# Side-chain substitutions in a nanobody directed at a DUF4376 domain-containing protein

A binder to this site on a DUF4376 domain-containing protein from Pseudomonadota had to cover exposed methionine and aromatic side chains while accommodating nearby charges and the polar backbone of a strand. All structures, and every gain, loss or neutral effect described here, were estimated by computation and not measured.

Target sequence: MGENQTKRHNNLRGGVYVKSIGKWFHSNDESRQQYTFLRTLDTLPPNLMWKTMDNSFVQLTKAILDELSLQLFLDEQADFTNAERHKAQMEQAESPLDYDFSDGWTETFAEVTDE

Starting nanobody: QVQLQESGGGLVQAGGSLRLSCTTSGFTFSSYTMSWFRQAPGEEREFVGAIDGSTGNADYADSVKGRFTISRDNAKNTFYLQMNSLKTEDTAVYYCARPREGGFVNEADVWGQGTQVTVSS

Computed backbone of the complex, before any changes:
Amino acid sequence: MGENQTKRHNNLRGGVYVKSIGKWFHSNDESRQQYTFLRTLDTLPPNLMWKTMDNSFVQLTKAILDELSLQLFLDEQADFTNAERHKAQMEQAESPLDYDFSDGWTETFAEVTDE
Amino acid sequence: QVQLQESGGGLVQAGGSLRLSCTTSGFTFSSYTMSWFRQAPGEEREFVGAIDGSTGNADYADSVKGRFTISRDNAKNTFYLQMNSLKTEDTAVYYCARPREGGFVNEADVWGQGTQVTVSS
């Protein structure tokens, strides 16, 4: 139970992939608050610069902001579903204390760059 | 104590070049992103560009791209703003700054005092 919640929590903070530009953005709580705030603005400030997780720079646009916000939501839903799957499988396991929670989570930046 | 100190400002003719320095102390420069900003009289402070201290990757505001270059010397804990093809519109006080951790580099918590750049026609 605690391992499942911890894995979900940490996994959702391991970055979010924005396919249109092929870049991973930070998904920690501070970054998420900044994305949410920026989406409330009618017009983004000019030259809004963002350092991506591979230490390159991107000028953040409304389109990129919308895409990354959608991907954050999709990742959250996928990892919630996976956590519920693990809970159900662990409850039916012969040895629940030894249940392996490791599979089915959305990718993180660290996992992709370690390959 | 974290400190940033700009130098190298002055008066230069339009079309000329100028190099600013930002000397840092109290932190490991190579672990941080560093940014340059400028502020003209009566205007809001504007982002100029940023550099990642570990990789040296840099990028710039559209108004200066192709004319300005940011570089670093990790041994001296110093980063530089090379300004070429200067225009009167580049007249401003230039600040170096350290952004907060994370991706956003248009805001910073640690600022230098600024150095004046004046471009004459």
């Amino acid at each position: 139970m605690g391992e499942n919640q911890t894995k979900r929590h940490n996994n959702l903070r391991g970055g979010v992939y924005v396919k249109s530009i092929g870049k991973w953005f930070h998904s920690n709580d501070e970054s998420r608050q900044q994305y949410t705030f920026l989406r409330t603005l009618d017009t983004l400030p000019p030259n809004l610069m963002w350092k991506t997780m591979d230490n390159s720079f991107v000028q953040l646009t409304k389109a990129i902001l919308d895409e990354l916000s959608l991907q954050l939501f999709l990742d959250e839903q996928a990892d919630f579903t996976n956590a519920e799957r693990h809970k159900a499988q662990m409850e039916q396991a012969e040895s629940p204390l030894d249940y392996d929670f490791s599979d089915g989570w959305t990718e993180t930046f660290a996992e992709v760059t370690d390959e | 104590q974290v400190q940033l100190q700009e130098s190298g400002g002055g008066l230069v003719q339009a079309g000329g070049s100028l190099r600013l320095s930002c000397t840092t102390s109290g932190f490991t420069f190579s672990s941080y992103t560093m940014s340059w900003f400028r502020q003209a009289p009566g205007e809001e402070r504007e982002f100029v560009g940023a550099i990642d201290g570990s990789t040296g990757n840099a990028d710039y505001a559209d108004s200066v791209k192709g004319r300005f270059t940011i570089s670093r010397d990790n041994a001296k804990n110093t980063f530089y703003l090379q300004m070429n093809s200067l225009k009167t519109e580049d007249t401003a006080v230039y600040y170096c700054a350290r952004p907060r951790e994370g991706g956003f580099v248009n805001e910073a918590d640690v600022w230098g005092q600024g150095t004046q750049v004046t471009v004459s026609s």

Residues were numbered sequentially along each chain, without an antibody numbering scheme, and all mutations were in the nanobody. Initially, its CDR3 ran along target Met49 and Lys51, while CDR2 covered target Asn55 and Phe57.

## Step 1: Phe104→Asn

The Phe104→Asn variant was compared with the starting design, and the predicted verdict was beneficial. In CDR3, phenylalanine had rested against target Gln34, Leu48 and Trp50, whereas asparagine no longer reached Leu48. Hydrogen bonds from binder Val105 and Asn106 to the backbones of target Met49 and Asn47, respectively, also disappeared. These losses did not explain the gain, but the variant became the running best.

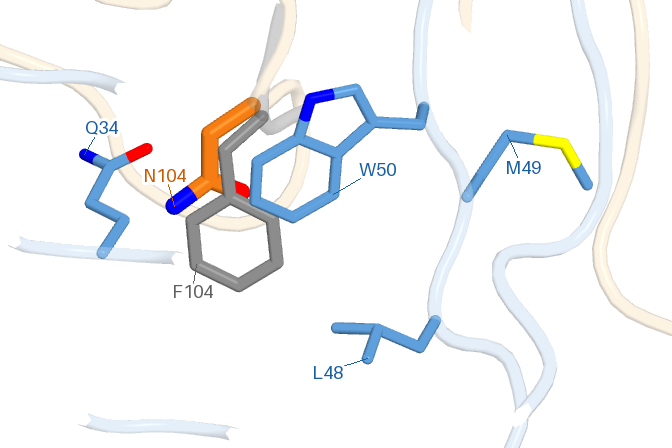
Phe104→Asn beside target Gln34, Leu48, Met49 and Trp50, with the old side chain gray, the new one orange and target residues blue. Throughout, dashed lines are the polar contacts of just the one model drawn; some don't hold up in repeat predictions, and the text doesn't count them.

## Step 2: Glu101→Thr + Gly102→Arg

Glu101→Thr + Gly102→Arg left the nanobody a weaker predicted binder. Both CDR3 positions had only grazed the target. Threonine now met target Glu30 and hydrogen-bonded to Gln34, while arginine lay against target His26. A positive charge near target Lys51 may have outweighed these additions, although the pair did not isolate either mutation. It was not retained.

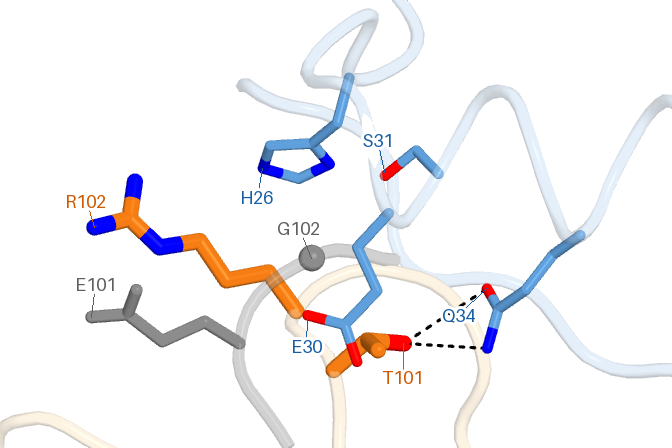
Glu101→Thr + Gly102→Arg with target His26, Glu30, Ser31 and Gln34.

## Step 3: Asp59→Leu

When it came to Asp59→Leu, modelled binding got worse. Either side chain at this CDR2 position contacted target Met49 and Phe57, so the contacts offered no reason for the decline. Aspartate stayed, despite its hydrophobic neighbours.

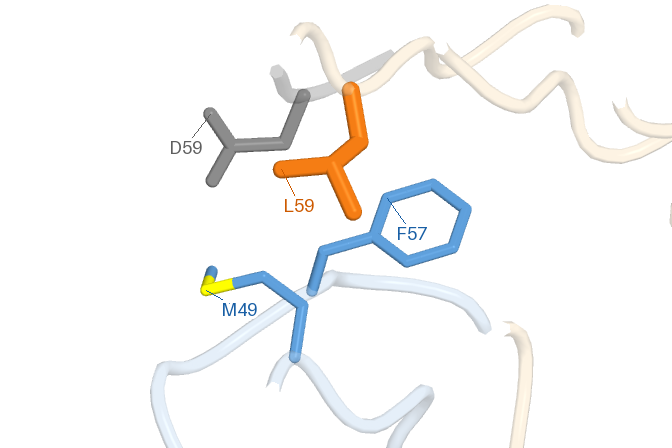
Asp59→Leu with target Met49 and Phe57.

## Step 4: Asn104→Tyr

For Asn104→Tyr, the computed call was far worse. Asparagine had sat against target Gln34 and Trp50, but the tyrosine variant could not be placed reliably and was dropped. Together with step 1, this suggested that an aromatic ring fitted poorly here.

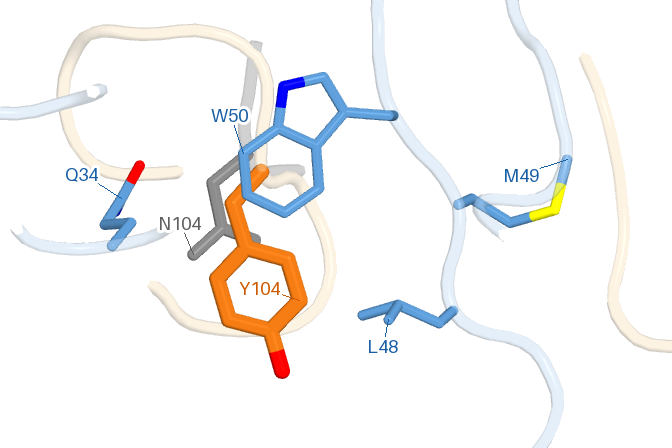
Asn104→Tyr with target Gln34, Leu48, Met49 and Trp50.

## Step 5: Gly102→Asp + Asn104→Leu

Evaluation of Gly102→Asp + Asn104→Leu returned a beneficial prediction. Where glycine had only brushed target His26 and Ser31, aspartate formed a salt bridge with target Lys51. Position 104 exchanged target Gln34 for Leu48 and kept Trp50, plausibly good partners for an aliphatic side chain. Both hydrogen bonds lost in step 1 returned. Neither mutation could be credited alone, and both entered the running best.

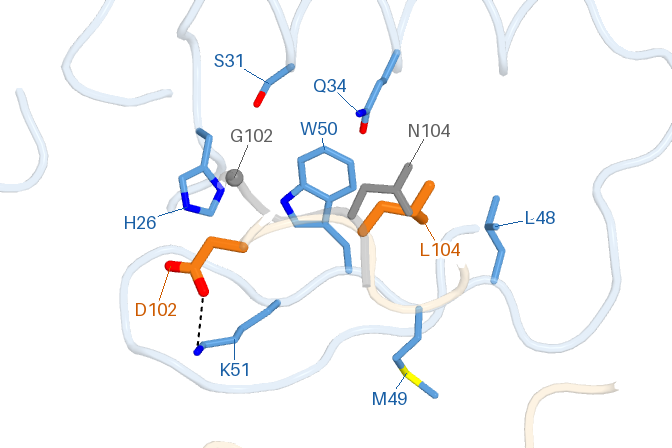
Gly102→Asp + Asn104→Leu with target His26, Gln34, Leu48, Trp50 and Lys51.

## Step 6: Glu101→Asp + Leu104→Gly

Glu101→Asp + Leu104→Gly made the nanobody a much weaker binder in the model. Position 101 lost its marginal contact with target Glu30. Glycine, lacking the side chain that had covered target Leu48 and Trp50, merely skimmed the surface. The pair was discarded.

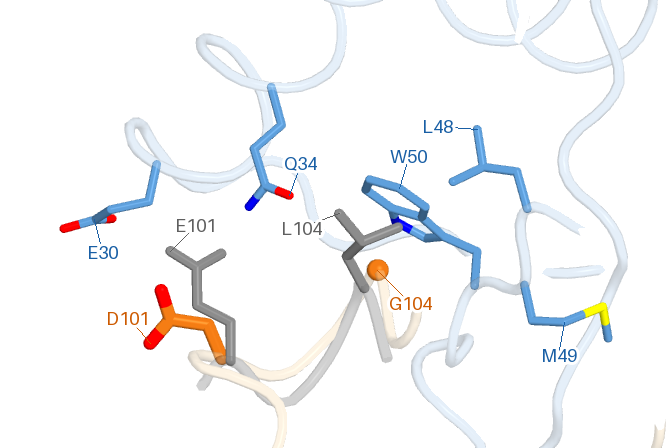
Glu101→Asp + Leu104→Gly with target Glu30, Gln34, Leu48 and Trp50.

## Step 7: Thr55→Leu

With Thr55→Leu, predicted binding got far worse. This CDR2 position went from scarcely reaching target Asn55 to resting against it, and binder Ser54 gained a hydrogen bond to the same residue. The added contacts did not account for the loss, though covering a polar amide with leucine may have been costly. Threonine was kept.

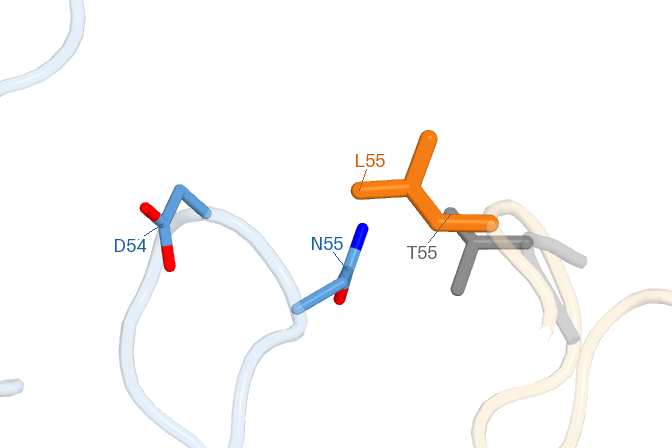
Thr55→Leu with target Asp54 and Asn55.

## Step 8: Asp102→Gln + Val105→Asp

The call on Asp102→Gln + Val105→Asp was far worse predicted binding. No dependable binding geometry emerged, and the pair was rejected. It removed the charge that had paired with target Lys51 and placed a carboxylate where valine had lain against target Met49 and bonded to its backbone. Either change could have been responsible.

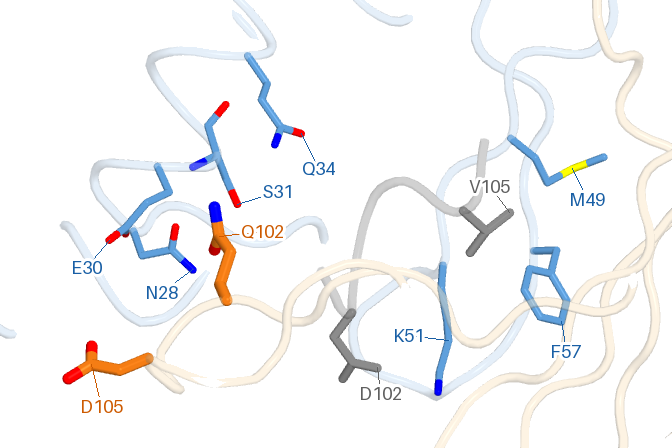
Asp102→Gln + Val105→Asp laid onto the earlier design's pose, with target Glu30, Met49, Lys51 and Phe57.

## Step 9: Thr33→Phe + Glu101→Thr

The computed verdict on Thr33→Phe + Glu101→Thr was strongly detrimental. The variant had no reliable placement and was set aside. In CDR1, Thr33 had hydrogen-bonded to target Lys51 and contacted Phe57, whereas binder Glu101 had been peripheral. A phenyl ring could not supply that bond and may have crowded the site, but it was not tested alone.

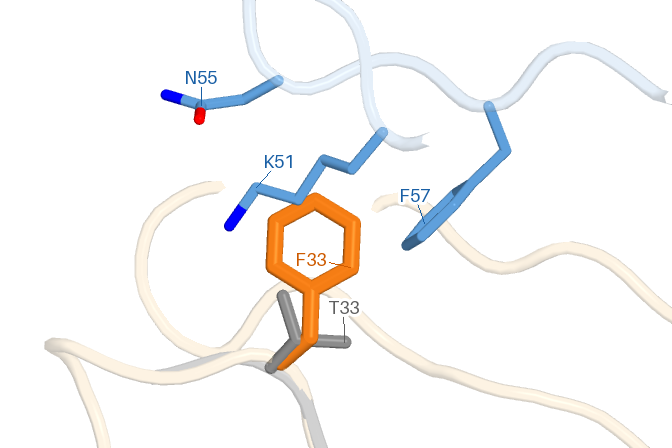
Thr33→Phe laid onto the earlier design's pose, with target Lys51, Asn55 and Phe57.

## Step 10: Asp59→Leu

Asp59→Leu, now on the Asp102 and Leu104 background, left a far weaker predicted binder. Aspartate had contacted target Met49 and Phe57, and this time the leucine complex could not be modelled with confidence. The repeated decline suggested that the polar group had a role not evident from its target contacts, and it was again retained.

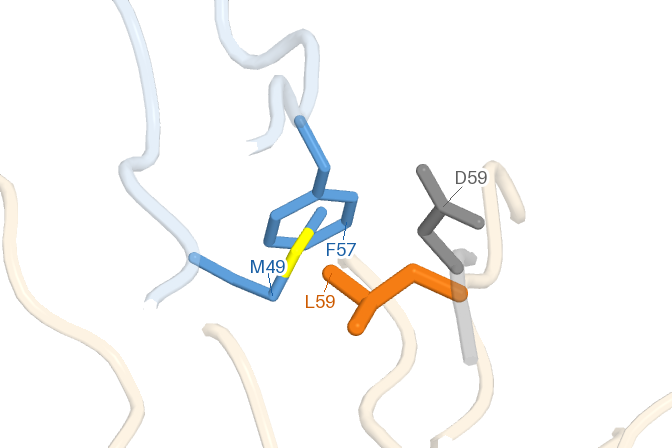
Asp59→Leu beside target Met49 and Phe57.

## Step 11: Asp52→Ile

As for Asp52→Ile, expected binding got far worse. Isoleucine preserved the CDR2 contacts with target Asn55 and Phe57 but lost the salt bridge to Lys51. Binder Asn57 also lost its hydrogen bond to the target Asn55 backbone. Hydrophobic contact apparently could not replace this polar network, so aspartate remained.

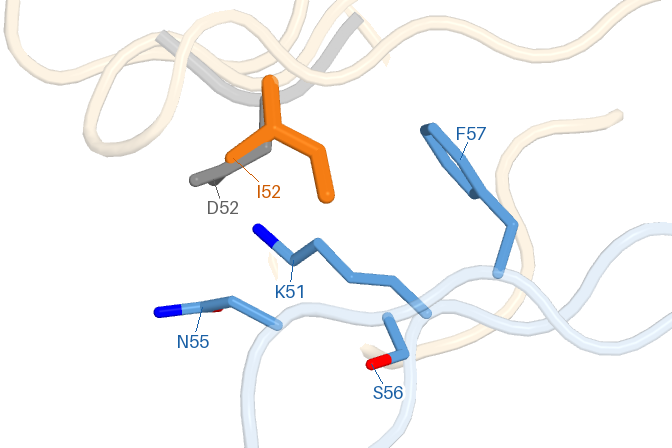
Asp52→Ile with target Lys51, Asn55, Ser56 and Phe57.

## Step 12: Ala58→Met + Leu104→His

Ala58→Met + Leu104→His drew a computed call of far worse. Its position on the target was uncertain, and it was not carried forward. Alanine in CDR2 had only grazed target Phe57, while leucine had covered target Leu48 and Trp50. A polar ring may have suited that patch poorly, although methionine could also have contributed.

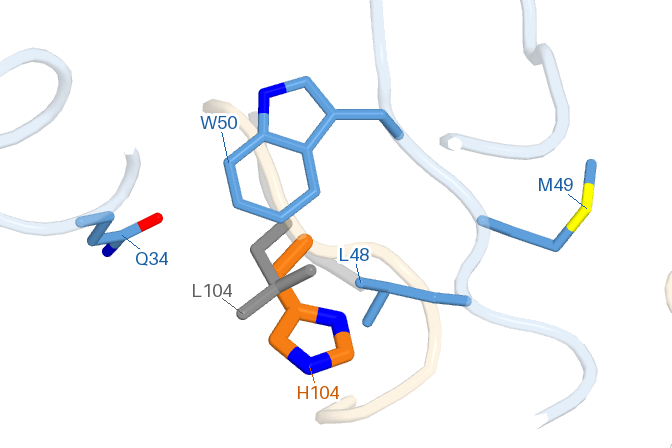
Leu104→His with target Gln34, Leu48, Met49 and Trp50.

## Step 13: Ser54→Ile + Val105→Thr

Assessment of Ser54→Ile + Val105→Thr gave a strongly detrimental prediction. No trustworthy complex was obtained, and both mutations were dropped. Serine in CDR2 had hardly reached target Asn55, whereas valine had lain against target Met49. Threonine would have brought a hydroxyl to that nonpolar contact, but its effect could not be separated from that of isoleucine.

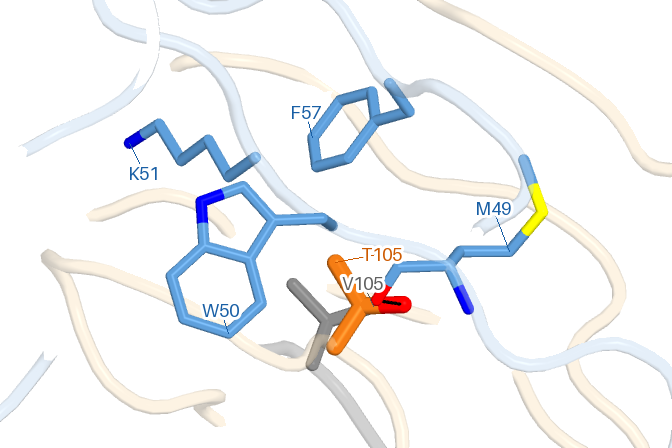
Val105→Thr with target Met49, Trp50, Lys51 and Phe57.

## Step 14: Leu104→Phe + Asn106→Met

Leu104→Phe + Asn106→Met left the nanobody a much weaker binder by prediction. The variant lacked a well-defined pose and was discarded. Methionine removed the CDR3 amide that had hydrogen-bonded to the backbone of target Asn47 and Met49, while phenylalanine restored bulk beside target Leu48 and Trp50. Both were plausible costs.

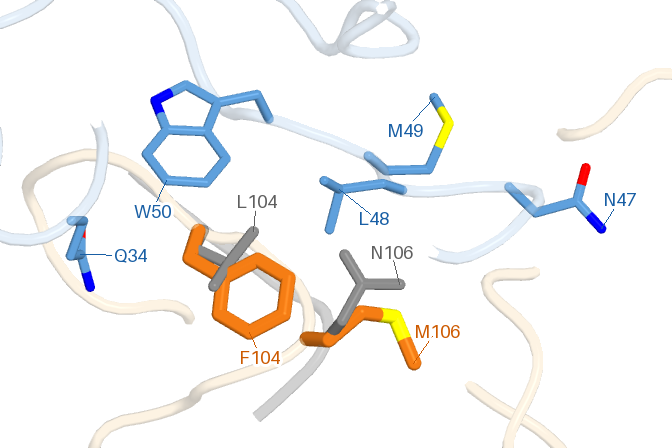
Leu104→Phe + Asn106→Met with target Gln34, Asn47, Leu48, Met49 and Trp50.

## Step 15: Ala58→Tyr

In the case of Ala58→Tyr, modelled binding got worse. Like alanine, tyrosine made only glancing contact with target Phe57. Binder Asn57 gained contact with that ring, but binder Asp52 no longer nestled against target Lys51. The added bulk seemed to shift CDR2 without engaging the target itself, and alanine was kept.

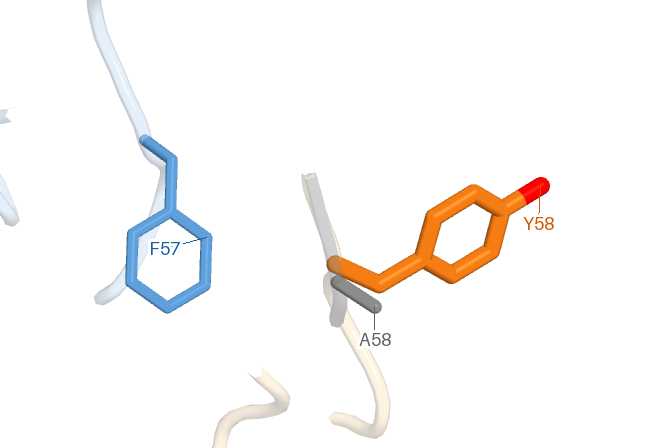
Ala58→Tyr with target Phe57.

## Step 16: Gly103→Tyr

For Gly103→Tyr, the predicted call was far worse. Tyrosine kept glycine's backbone hydrogen bond with target Lys51, reached target His26 and Trp50, and bonded to the target Ser31 backbone. However, binder Leu104 lost target Leu48, and binder Val105 lost its backbone bond with target Met49. The ring probably displaced CDR3 from the strand, and glycine stayed.

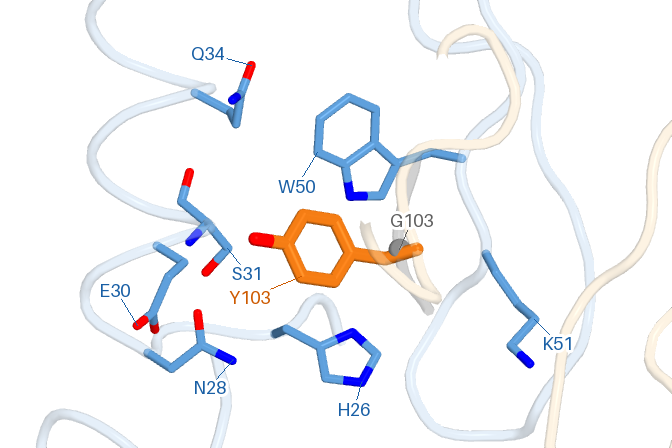
Gly103→Tyr with target His26, Ser31, Trp50 and Lys51.

## Step 17: Glu101→Asp

The computed verdict on Glu101→Asp alone was inconsequential. The shorter acid gave up only a faint contact with target Glu30, and the running best was unchanged. This pointed to Leu104→Gly as the main cause of the loss in step 6.

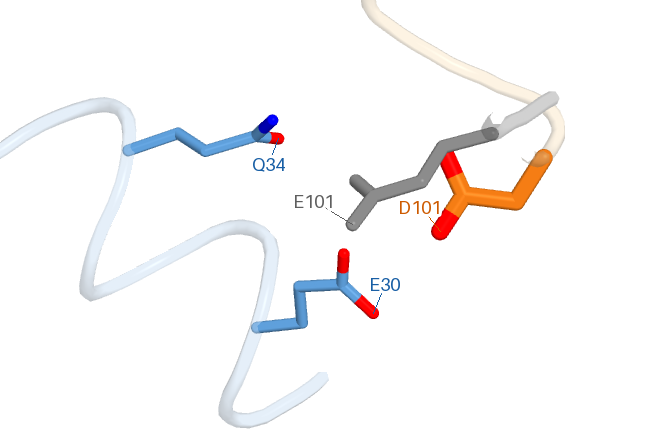
Glu101→Asp with target Glu30 and Gln34.

## Step 18: Glu101→Thr

Glu101→Thr left the nanobody a stronger predicted binder. Glutamate had only skirted target Glu30, whereas threonine settled against it and hydrogen-bonded to target Gln34, perhaps helped by the removal of a like charge. Binder Asp102 gained a hydrogen bond to target His26, and binder Leu104 gained contact with target Gln34. The mutation was retained. It also implicated its partners in steps 2 and 9, Gly102→Arg and Thr33→Phe, though step 2 had a different background.

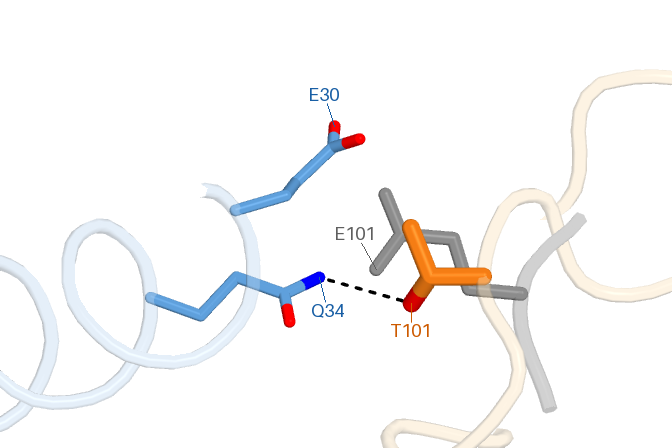
Glu101→Thr with target Glu30 and Gln34.

## Glu101→Thr + Gly102→Asp + Phe104→Leu

The best design overall carried these three CDR3 mutations. It ranked far above the start in predicted binding, and its interface was modelled with confidence.

Final nanobody: QVQLQESGGGLVQAGGSLRLSCTTSGFTFSSYTMSWFRQAPGEEREFVGAIDGSTGNADYADSVKGRFTISRDNAKNTFYLQMNSLKTEDTAVYYCARPRTDGLVNEADVWGQGTQVTVSS

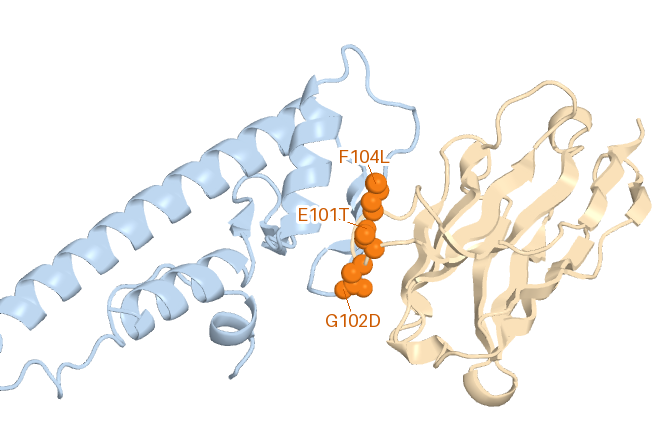
The whole final complex, with the target pale blue, the binder pale orange and side chains that differ from the start as orange spheres.

The predictions favored a CDR3 lying closely along the target strand, with binder Gly103 and Val105 pairing with the backbone of target Lys51 and Met49, and binder Asn106 bonding to the backbone of target Asn47 and Met49. They preferred a small, neutral hydrogen-bonding residue at binder position 101. They also favored aspartate at 102, within reach of target His26 or Lys51, combined with leucine at 104 against target Leu48 and Trp50.

Around that core, the favored design matched target Lys51 with the hydroxyl of binder Thr33 and the carboxylate of Asp52, and kept binder Asp59 polar. Binder Arg100 paired with target Glu30, and binder Phe47 and Ala50 covered target Met49 and Phe57, although these three were never varied.

The predictions disfavored bulky rings at binder positions 33, 58 and 103, aromatic residues or glycine at 104, and aliphatic replacements at 52, 55 and 59. Evidence against arginine at 102, polar residues at 105 and methionine at 106 came only from paired mutations. Added contacts alone were a poor guide, since several variants gained them and still lost predicted affinity.